# Nanobody substitutions against a Pseudomonas response regulator

Target sequence: MLDVKVDLTCTELDLFTQVVWRLRHAGGCEEEVRRQILLDVTELLKSDYGASYVYDDRKDISTRCVSLNIDQVKLGEYQAHHHVADCITRKMRAQRQAARVDDVIDRRALEASEHYNEFLKPCGMHYGINVFFFQDGRDIGDLRIWRGADQPPFGVRDVLLLKALTPYFEESLSPVQQTPSLLTRREQAVVEHVAAGCSDKEIARLMGIGFTTVRTHLKNAMHKTGASNRTDLAVRGRPQ

Starting nanobody (VHH): EVQLVESGGGLVQAGGSLRLSCVASGITISRYMMAWYRQPPGNERDWVATIRISRTKYADSVKGRFTVSRDNAKNTLYLQMNSLEPEDTATYYCWDYNHQIWGQGTLVTVSS

This is the structural model for those sequences.
């Protein structure tokens, strides 16, 4: 397929093999799977920043963000208003394969954009490589990996590595292979205890974690499920 | 189940050194992203250092004084803290990115 040969060091081959194994044996909720993917891919591509979303075609927005090393205040601002100015995502998604941002978007236009100056640049994200995954035409997730301006741009080798891993990403994220959970294992455990009628203090004791940690898990679970309060969350968490 | 337990905190004079340990169970730390954070009395939790498979990063306030490392045989993350200053007084936590879990913390007090 490609004329360019890609050589891997023993360390890179080991990491690549471990990534494939983890993708084939992915466990936990889909958020945990996507965090592991981000960690593996940023290690393999020697990159500092990453995010994984699931694109909502009907609303034309990125949802369910999982991030690595991105300023959470800036990420919140992106979700609140900067996503409207996102000049990259639709074009990159249209590639239907791993691609470098610089191969799709003119660099001068990118650096002049509101999206770059208000979100990407302040977060340290300069050179980008994206891949969007589809199953039967439906968006099942993506990877948006970035390097800082003090690193070299992504090369063809980086694109080839992502392309080689794409079938494994698609398999691990496919709804047919397993029903992914929106909640992490900790969040699910907290919700189950809430459904059983436990107080936050009791949950902390039963799980051996801090009270503040319980409250964080509850907050995240309510956000992810759309529950408006603790009672609503408890009803949604009960087994059927 | 993943569990992180910190130890090695205590009282130390300015200029002194301490080595903190974070023993992990339920994961093999050699392949994960781990970090140290600290929470000074009455303040928010601040990032200190991160260790990944191939690299480490440090907050500017600790660079050159603190070193993060791990011992895969003992499944333990370390934070070596040298040239301690009173501003380093805090409860120190280890953190696992993949599972989003924290240890219980270990208190370091640096007297002037």
């Amino acid at each position: 397929m490609l004329d360019v040969k890609v050589d891997l060091t023993c360390t890179e081959l080991d990491l690549f093999t471990q990534v494939v194994w983890r993708l084939r044996h992915a466990g936990g909720c889909e958020e945990e799977v996507r965090r592991q993917i981000l960690l593996d891919v940023t290690e393999l591509l020697k990159s500092d920043y990453g995010a994984s979303y699931v694109y909502d075609d009907r609303k034309d927005i990125s949802t369910r963000c999982v991030s690595l090393n991105i300023d959470q205040v800036k990420l919140g601002e992106y979700q609140a208003h900067h996503h409207v100015a996102d000049c990259i995502t639709r074009k990159m998604r249209a590639q239907r394969q791993a691609a470098r941002v610089d191969d799709v978007i003119d660099r001068r236009a990118l650096e002049a954009s509101e999206h770059y100056n208000e979100f990407l640049k302040p977060c340290g994200m300069h050179y980008g490589i994206n891949v969007f995954f589809f199953q039967d035409g439906r968006d099942i997730g993506d990877l948006r990996i970035w390097r800082g301006a003090d690193q070299p741009p992504f090369g063809v080798r980086d694109v080839l590595l992502l392309k080689a891993l794409t079938p494994y990403f698609e398999e691990s994220l496919s709804p047919v292979q397993q029903t992914p959970s929106l909640l992490t294992r900790r969040e699910q455990a907290v919700v189950e205890h809430v459904a059983a009628g436990c107080s936050d203090k009791e949950i902390a004791r039963l799980m051996g974690i801090g009270f503040t940690t319980v409250r964080t898990h509850l907050k995240n679970a309510m956000h992810k499920t759309g529950a408006s309060n603790r009672t609503d969350l408890a009803v949604r968490g009960r087994p059927q | 189940e993943v569990q992180l337990v910190e130890s090695g905190g205590g009282l130390v004079q300015a200029g002194g050194s301490l080595r903190l340990s974070c023993v992990a169970s339920g994961i093999t730390i050699s392949r994960y992203m781990m970090a140290w954070y600290r929470q000074p009395p009455g303040n928010e939790r601040d990032w200190v250092a991160t260790i990944r498979i191939s690299r480490t990063k440090y907050a500017d306030s600790v660079k050159g004084r603190f070193t993060v490392s791990r011992d895969n045989a003992k499944n333990t993350l370390y934070l070596q803290m040298n040239s301690l200053e009173p501003e380093d007084t805090a409860t120190y936590y280890c953190w696992d990115y993949n599972h989003q879990i924290w240890g219980q913390g270990t208190l370091v007090t640096v007297s002037s």

The target was a Pseudomonas response regulator containing a CheY-like receiver domain and an HTH DNA-binding domain; the sequence shown may be only part of it. Every structure and binding outcome here came from computation, not experiment. Numbering runs sequentially along each chain, without an antibody scheme, and residues belong to the nanobody unless marked as the target's.

The site centred on a target helix carrying R35, Q36, L39, T42 and E43, beside target strands carrying D48 and L68. In the starting model, M33 of CDR1 lay against target L39. In CDR2, R52 and S54 met target E43, and R55 paired with target D48. In CDR3, Y97, N98 and Q100 gathered around target R35. Each mutant was compared with the parent, the best design up to that point.

## R31→T/R52→K/I53→R/S54→R

Predicted binding was reduced, and the mutant could not be placed on the target with confidence. In the parent, R52 formed a salt bridge with target E43 and a hydrogen bond to target T42, while S54 hydrogen-bonded to the same glutamate. R31 and I53 only grazed the surface. Crowding long, positive side chains into CDR2 may have disturbed the loop, but no one substitution could be blamed.

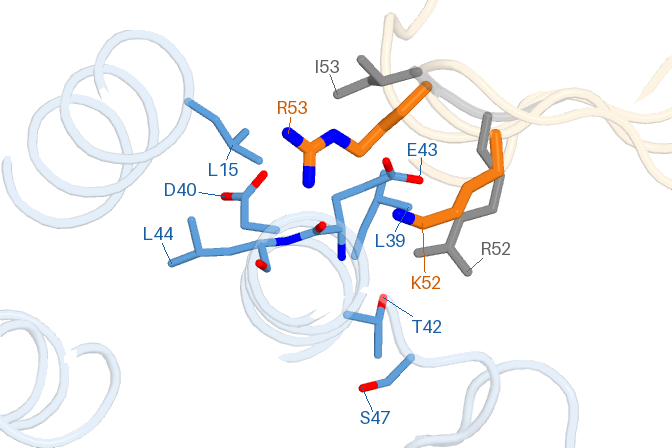
R52→K and I53→R overlaid on the parent's pose near target T42 and E43, with old side chains gray, new ones orange and target residues blue. Each close-up shows one of several predicted models, with close polar atoms joined by dashes; some don't hold up in repeat predictions, and the text doesn't count them.

## H99→S

H99→S came out ahead in the prediction and became the parent. Neither histidine nor serine made a steady target contact at this CDR3 position, so the contacts did not explain the gain.

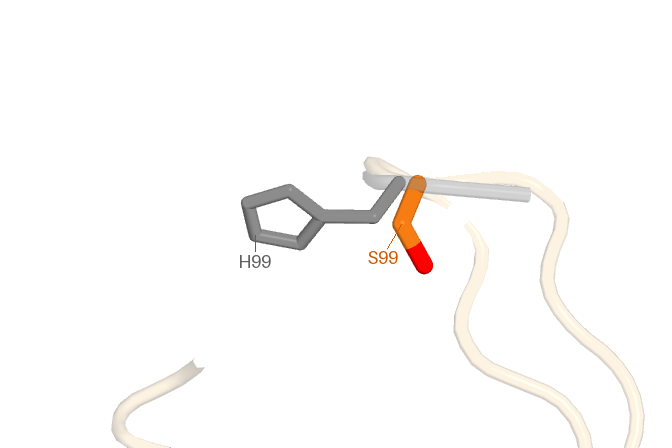
H99→S, with no target residue close enough to draw.

## Y32→L/R52→N/R55→K/Q100→E

Computed binding went down sharply, with no reliable pose. Y32 had rested on target L39 and Q100 on target R35, while R52 and R55 had formed salt bridges with target E43 and D48, respectively. Asparagine is short and neutral, and lysine offers fewer hydrogen-bond donors than arginine, but the share of each substitution in the loss was unknown.

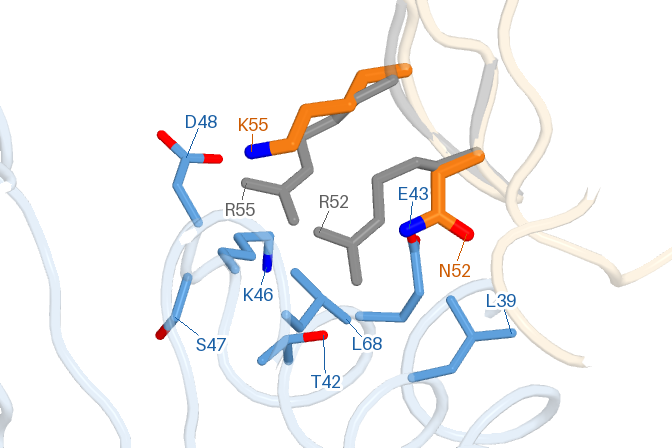
R52→N and R55→K overlaid on the parent's pose near target E43, S47 and D48.

## Y97→T

Y97→T was predicted to weaken binding severely, and no convincing complex emerged. This CDR3 tyrosine had packed against target R35, L39 and L68 and hydrogen-bonded to the backbone of target S67. Threonine also has a hydroxyl, but probably lacked both the reach for that bond and the surface to cover the leucines.

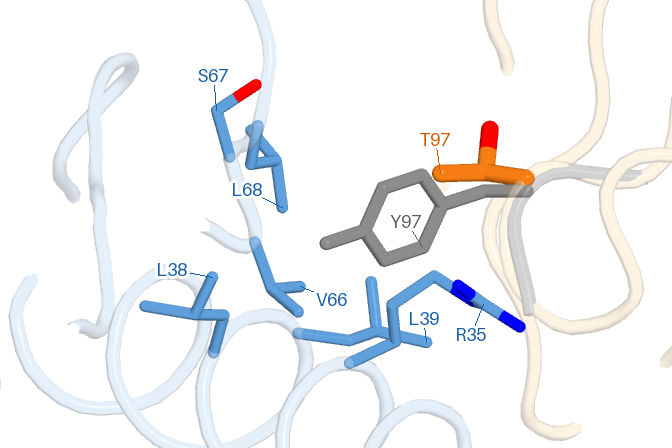
Y97→T overlaid on the parent's pose among target R35, L39, S67 and L68.

## R52→M/N98→I

Predicted binding was greatly improved, and both substitutions were carried forward. In CDR2, M52 still lay against target E43 but gave up the arginine's salt bridge and its hydrogen bonds to target T42 and the nearby backbone. In CDR3, I98 kept the asparagine's backbone hydrogen bond to target R35 and added packing against target E32, R35 and Q36. Y97 also gained a backbone hydrogen bond to target R35.

Charged and polar side chains have nonpolar stems, and covering those may have been worth more than the exposed polar bonds that were lost. Neither substitution was tried alone, so the credit belonged to the pair.

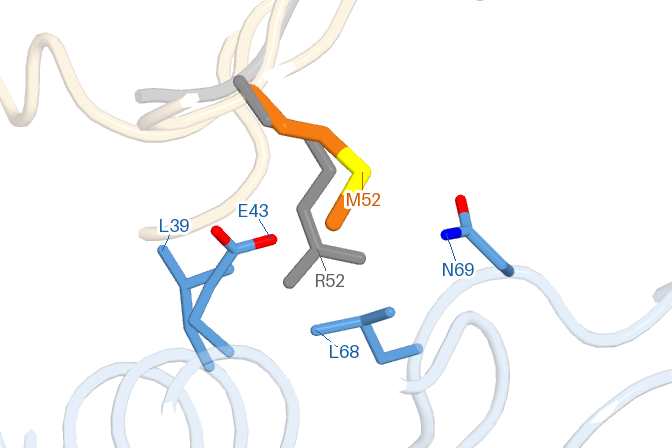
R52→M near target L39, E43 and L68, with the old binder overlaid on the new pose.

## M33→L

With M33→L, predicted binding was essentially unchanged, and the parent was retained. Both side chains packed against target L39 and L68, suggesting that either suited this hydrophobic patch. Elsewhere, K57 gained a salt bridge with target D48 while R55 lost its hydrogen bond to the backbone of target S47.

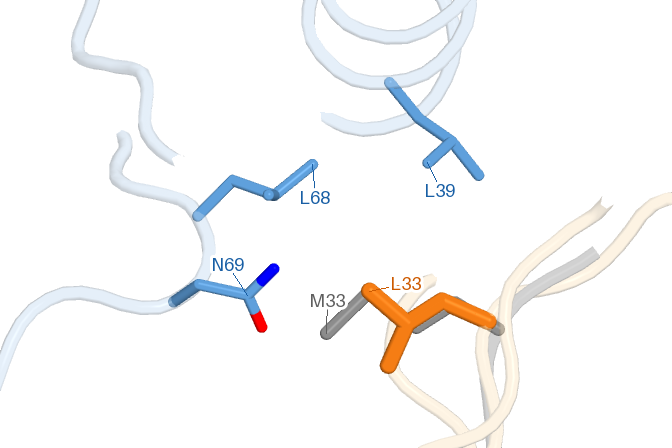
M33→L beside target L39 and L68.

## M33→L/M34→L/I53→R/S54→A

Computed binding went up, and this mutant became the parent. R53 kept the isoleucine's packing against target E43 and added a backbone hydrogen bond to it, while A54 gave up the serine's hydrogen bond to that residue. L33 covered the same target leucines as before, and position 34 stayed out of steady contact. K57 again paired with target D48, and R55 again let go of the target S47 backbone.

Since M33→L had been neutral alone, the gain probably involved the other substitutions. A positive residue near an acidic surface was one plausible contributor, although I53→R had also been part of the first mutant, which came out behind.

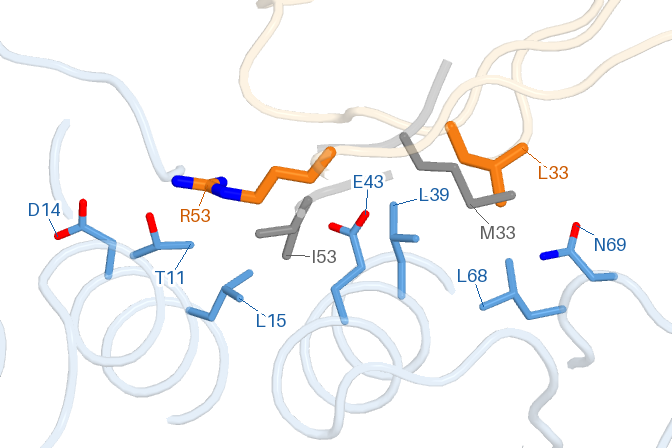
I53→R and M33→L with target D14, L15, L39, E43 and L68.

## M52→R/R53→I/I98→N/S99→H

Restoring these starting residues was predicted to impair binding greatly. R52 recovered its salt bridge with target E43, I53 packed against target L15, L39, D40 and E43, and H99 touched target E32. N98 hydrogen-bonded to target Q36 but lost the isoleucine's packing along the helix, and K57 no longer packed on target D48. The added polar bonds evidently did not compensate, which agreed with the earlier result for R52→M/N98→I.

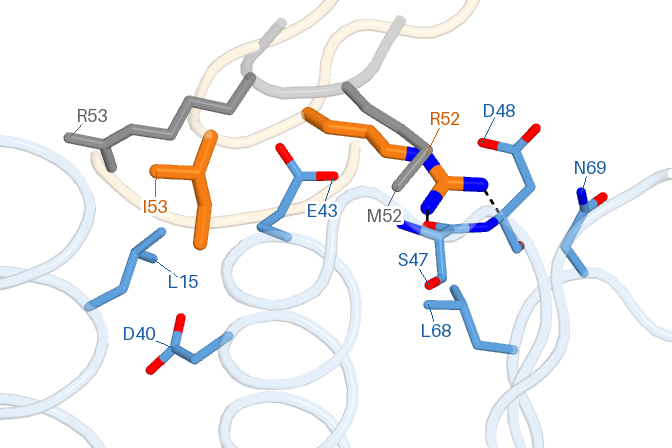
M52→R and R53→I near target L15, E43, S47 and D48.

## Y32→E/K57→R

This pair was predicted to strengthen binding and was carried forward. K57, in CDR2, had packed against target D48 and formed a salt bridge with it. R57 lost that bridge but spread across target D48, Y49 and N69, hydrogen-bonding to the tyrosine. R53 also gained a salt bridge with target E43, and I98 reached target L39.

Position 32 only brushed target L39 before and after. Arginine's broad, flat end was therefore the more visible explanation, though an indirect effect of Y32→E could not be excluded.

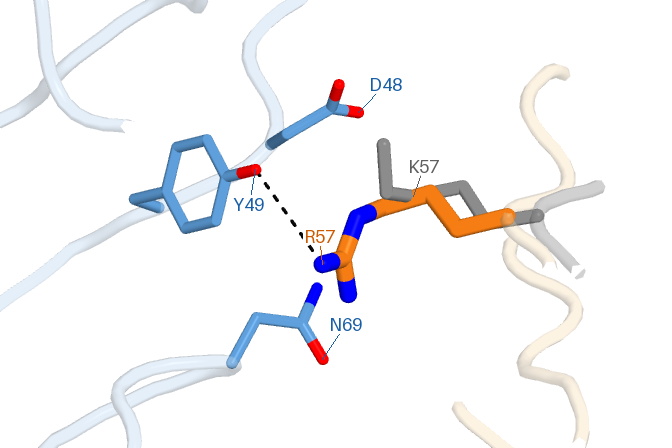
K57→R against target D48, Y49 and N69.

## R31→E/R53→I/A54→L/I98→V

The mutant came out far behind in the prediction. In the parent, R31 and R53 both formed salt bridges with target D14, and R53 also paired with target E43. All of these disappeared, although E31 made a backbone hydrogen bond to target Q36 and I53 and L54 packed against target E43. The smaller V98 no longer packed on target R35 or L39, and R55 lost packing on target D48 and Q151. Poorer charge matching and thinner packing probably both contributed.

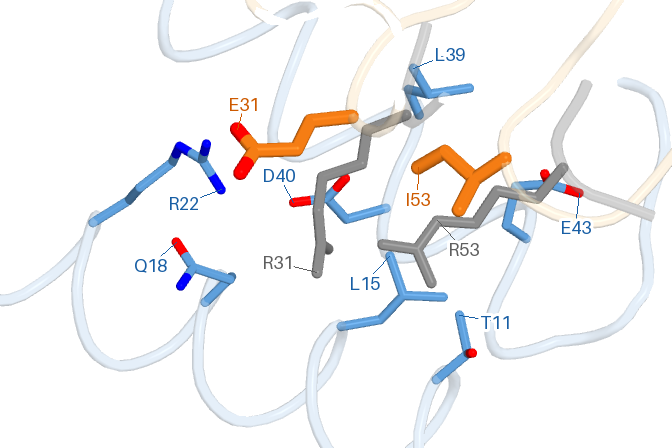
R53→I and R31→E near target L15, Q18, L39 and E43.

## R53→L/Y97→S

Predicted binding was much reduced, and the mutant's placement was uncertain. Leucine could not reproduce the salt bridges from R53 to target D14 and E43, and serine removed the ring that lay across target R35, L39 and L68. Given the Y97→T result, losing the tyrosine may have been enough by itself.

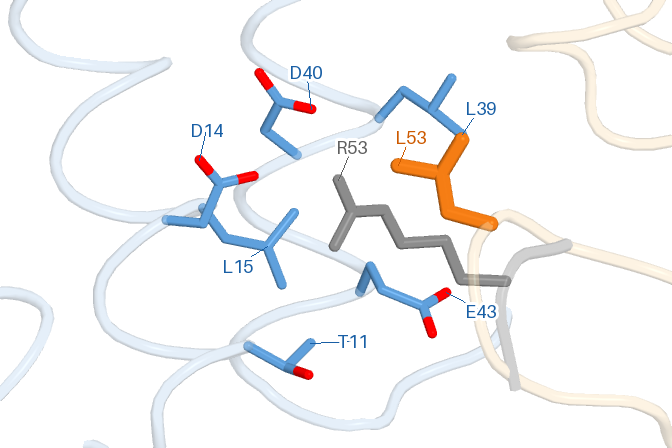
R53→L near target D14, L15 and E43.

## M52→L/R55→D/Y97→I/I98→V

Computed binding fell steeply, leaving no dependable pose. M52→L and I98→V were conservative substitutions at positions that packed on the target helix. R55→D, however, put a negative charge where arginine had paired with target D48, and Y97→I removed the ring and its hydroxyl. Either of those could plausibly have dominated.

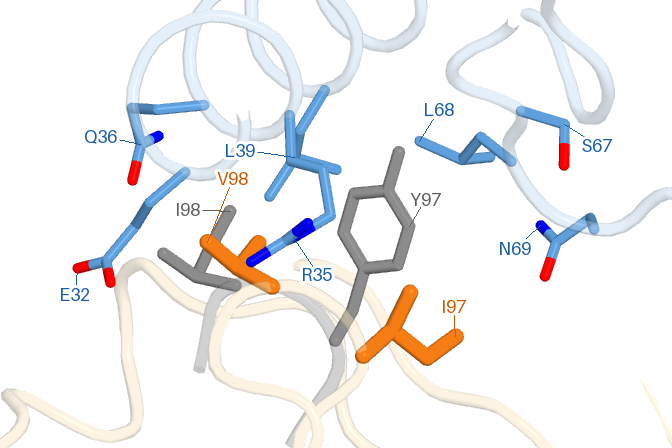
Y97→I and I98→V overlaid on the parent's pose near target R35, Q36, L39 and L68.

## L33→I/I98→R

These substitutions were predicted to weaken binding greatly. I33 kept target L68 but lost target L39, perhaps because isoleucine branches closer to the backbone. R98 retained the backbone hydrogen bond to target R35, touched target L39 and hydrogen-bonded to target Q36, but gave up packing on target E32, R35 and Q36. CDR2 loosened too: M52 left target E43, and R53 lost its salt bridge with target D14 and its backbone bond to target E43. As with N98, a polar bond seemed a poor exchange for the isoleucine's packing.

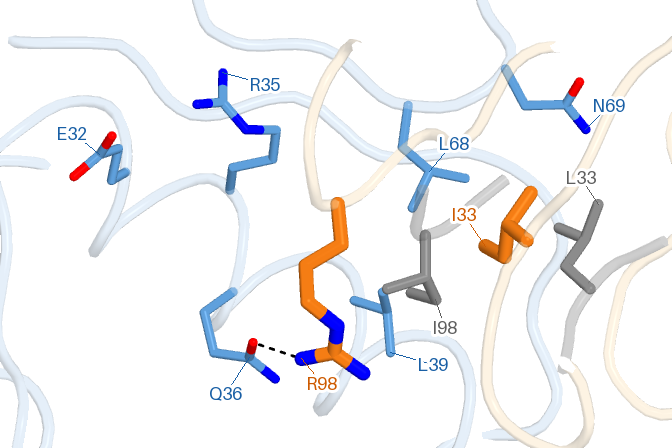
I98→R and L33→I with target E32, R35, Q36, L39 and L68.

## R31→K/Y97→S

Here predicted binding was heavily reduced, and no pose could be trusted. K31 preserved the charge with which R31 had paired with target D14. S97 was too small to span the tyrosine's site and was the likelier cause, though the lysine was never tested separately.

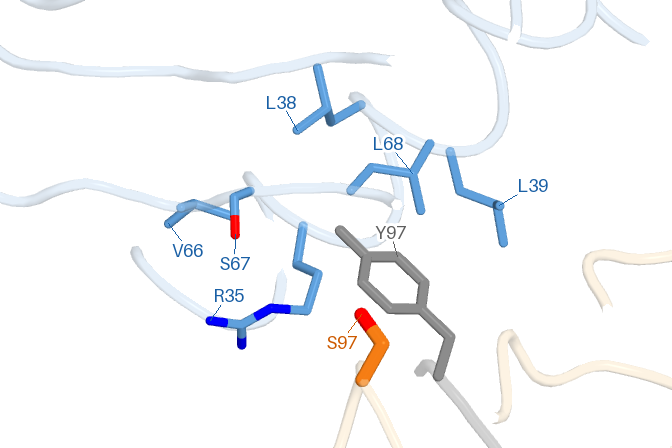
Y97→S among target R35, L39, S67 and L68.

## L33→H/R55→E/R57→L/Q100→D

This combination finished well behind the parent in the prediction, without a credible complex. It put a polar ring where L33 had met target L39 and L68, and replaced Q100, which lay on target R35. It also exchanged both arginines beside target D48 for an acid and a leucine, which probably introduced repulsion. The effects could not be separated.

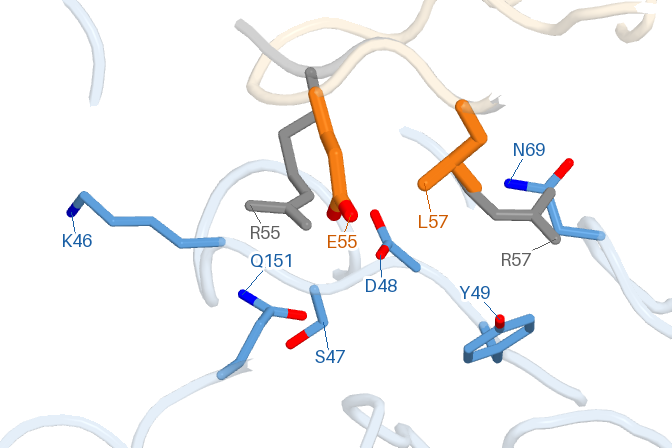
R55→E and R57→L overlaid on the parent's pose near target D48, Y49, N69 and Q151.

## L33→R/R55→Y

Computed binding went far down, and the binding position was unresolved. R33 would have brought a charge against target L39 and L68, while Y55 could not replace the salt bridge to target D48. Either mismatch might have accounted for the loss.

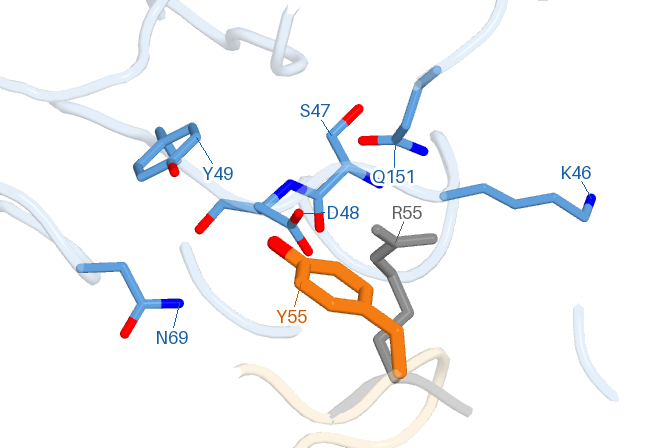
R55→Y overlaid on the parent's pose near target D48 and Q151.

## Q100→W

Q100→W alone was predicted to impair binding severely and gave no reliable placement. The glutamine had packed only against target R35, so lost contact hardly explained so large an effect. The bulky indole may have crowded that arginine or reshaped CDR3.

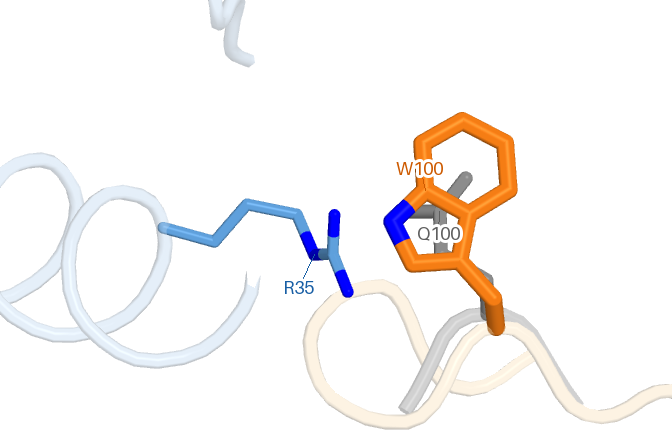
Q100→W overlaid on the parent's pose beside target R35.

## What the predictions favored

The best design was the Y32→E/K57→R mutant, which also carried M33→L/M34→L/R52→M/I53→R/S54→A/N98→I/H99→S. It had a confidently modelled interface and came out far ahead of the start in predicted binding.

Final nanobody: EVQLVESGGGLVQAGGSLRLSCVASGITISRELLAWYRQPPGNERDWVATIMRARTRYADSVKGRFTVSRDNAKNTLYLQMNSLEPEDTATYYCWDYISQIWGQGTLVTVSS

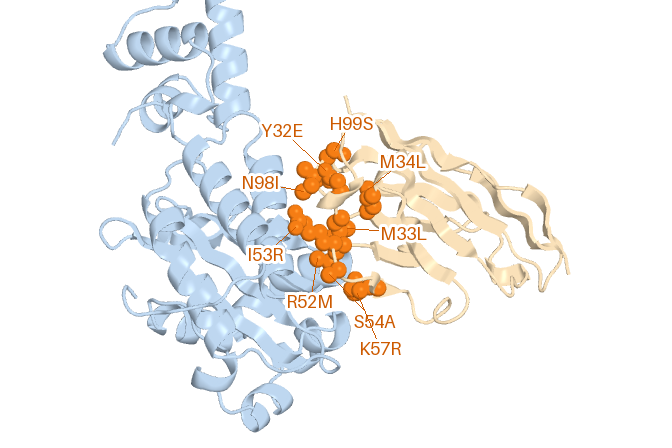
The final complex, with the target pale blue, the nanobody pale orange and side chains that differ from the start as orange spheres.

The predictions favored a nonpolar core over target L39, L68 and the stem of target R35. That meant tyrosine at 97, also reaching the target S67 backbone, leucine or methionine at 33, and isoleucine at 98 paired with methionine at 52. Around the core they favored arginines facing acids: R31 and R53 toward target D14, R53 toward target E43, and R55 and R57 beside target D48. Serine was preferred to histidine at 99 despite making no steady contact.

The clearest things to avoid were shrinking Y97 and putting tryptophan at 100, each supported by a single substitution. On the weaker evidence of combined substitutions, the predictions also disfavored acids at 31 or 55, loss of the charge at 53, and polar side chains at 33 or 98.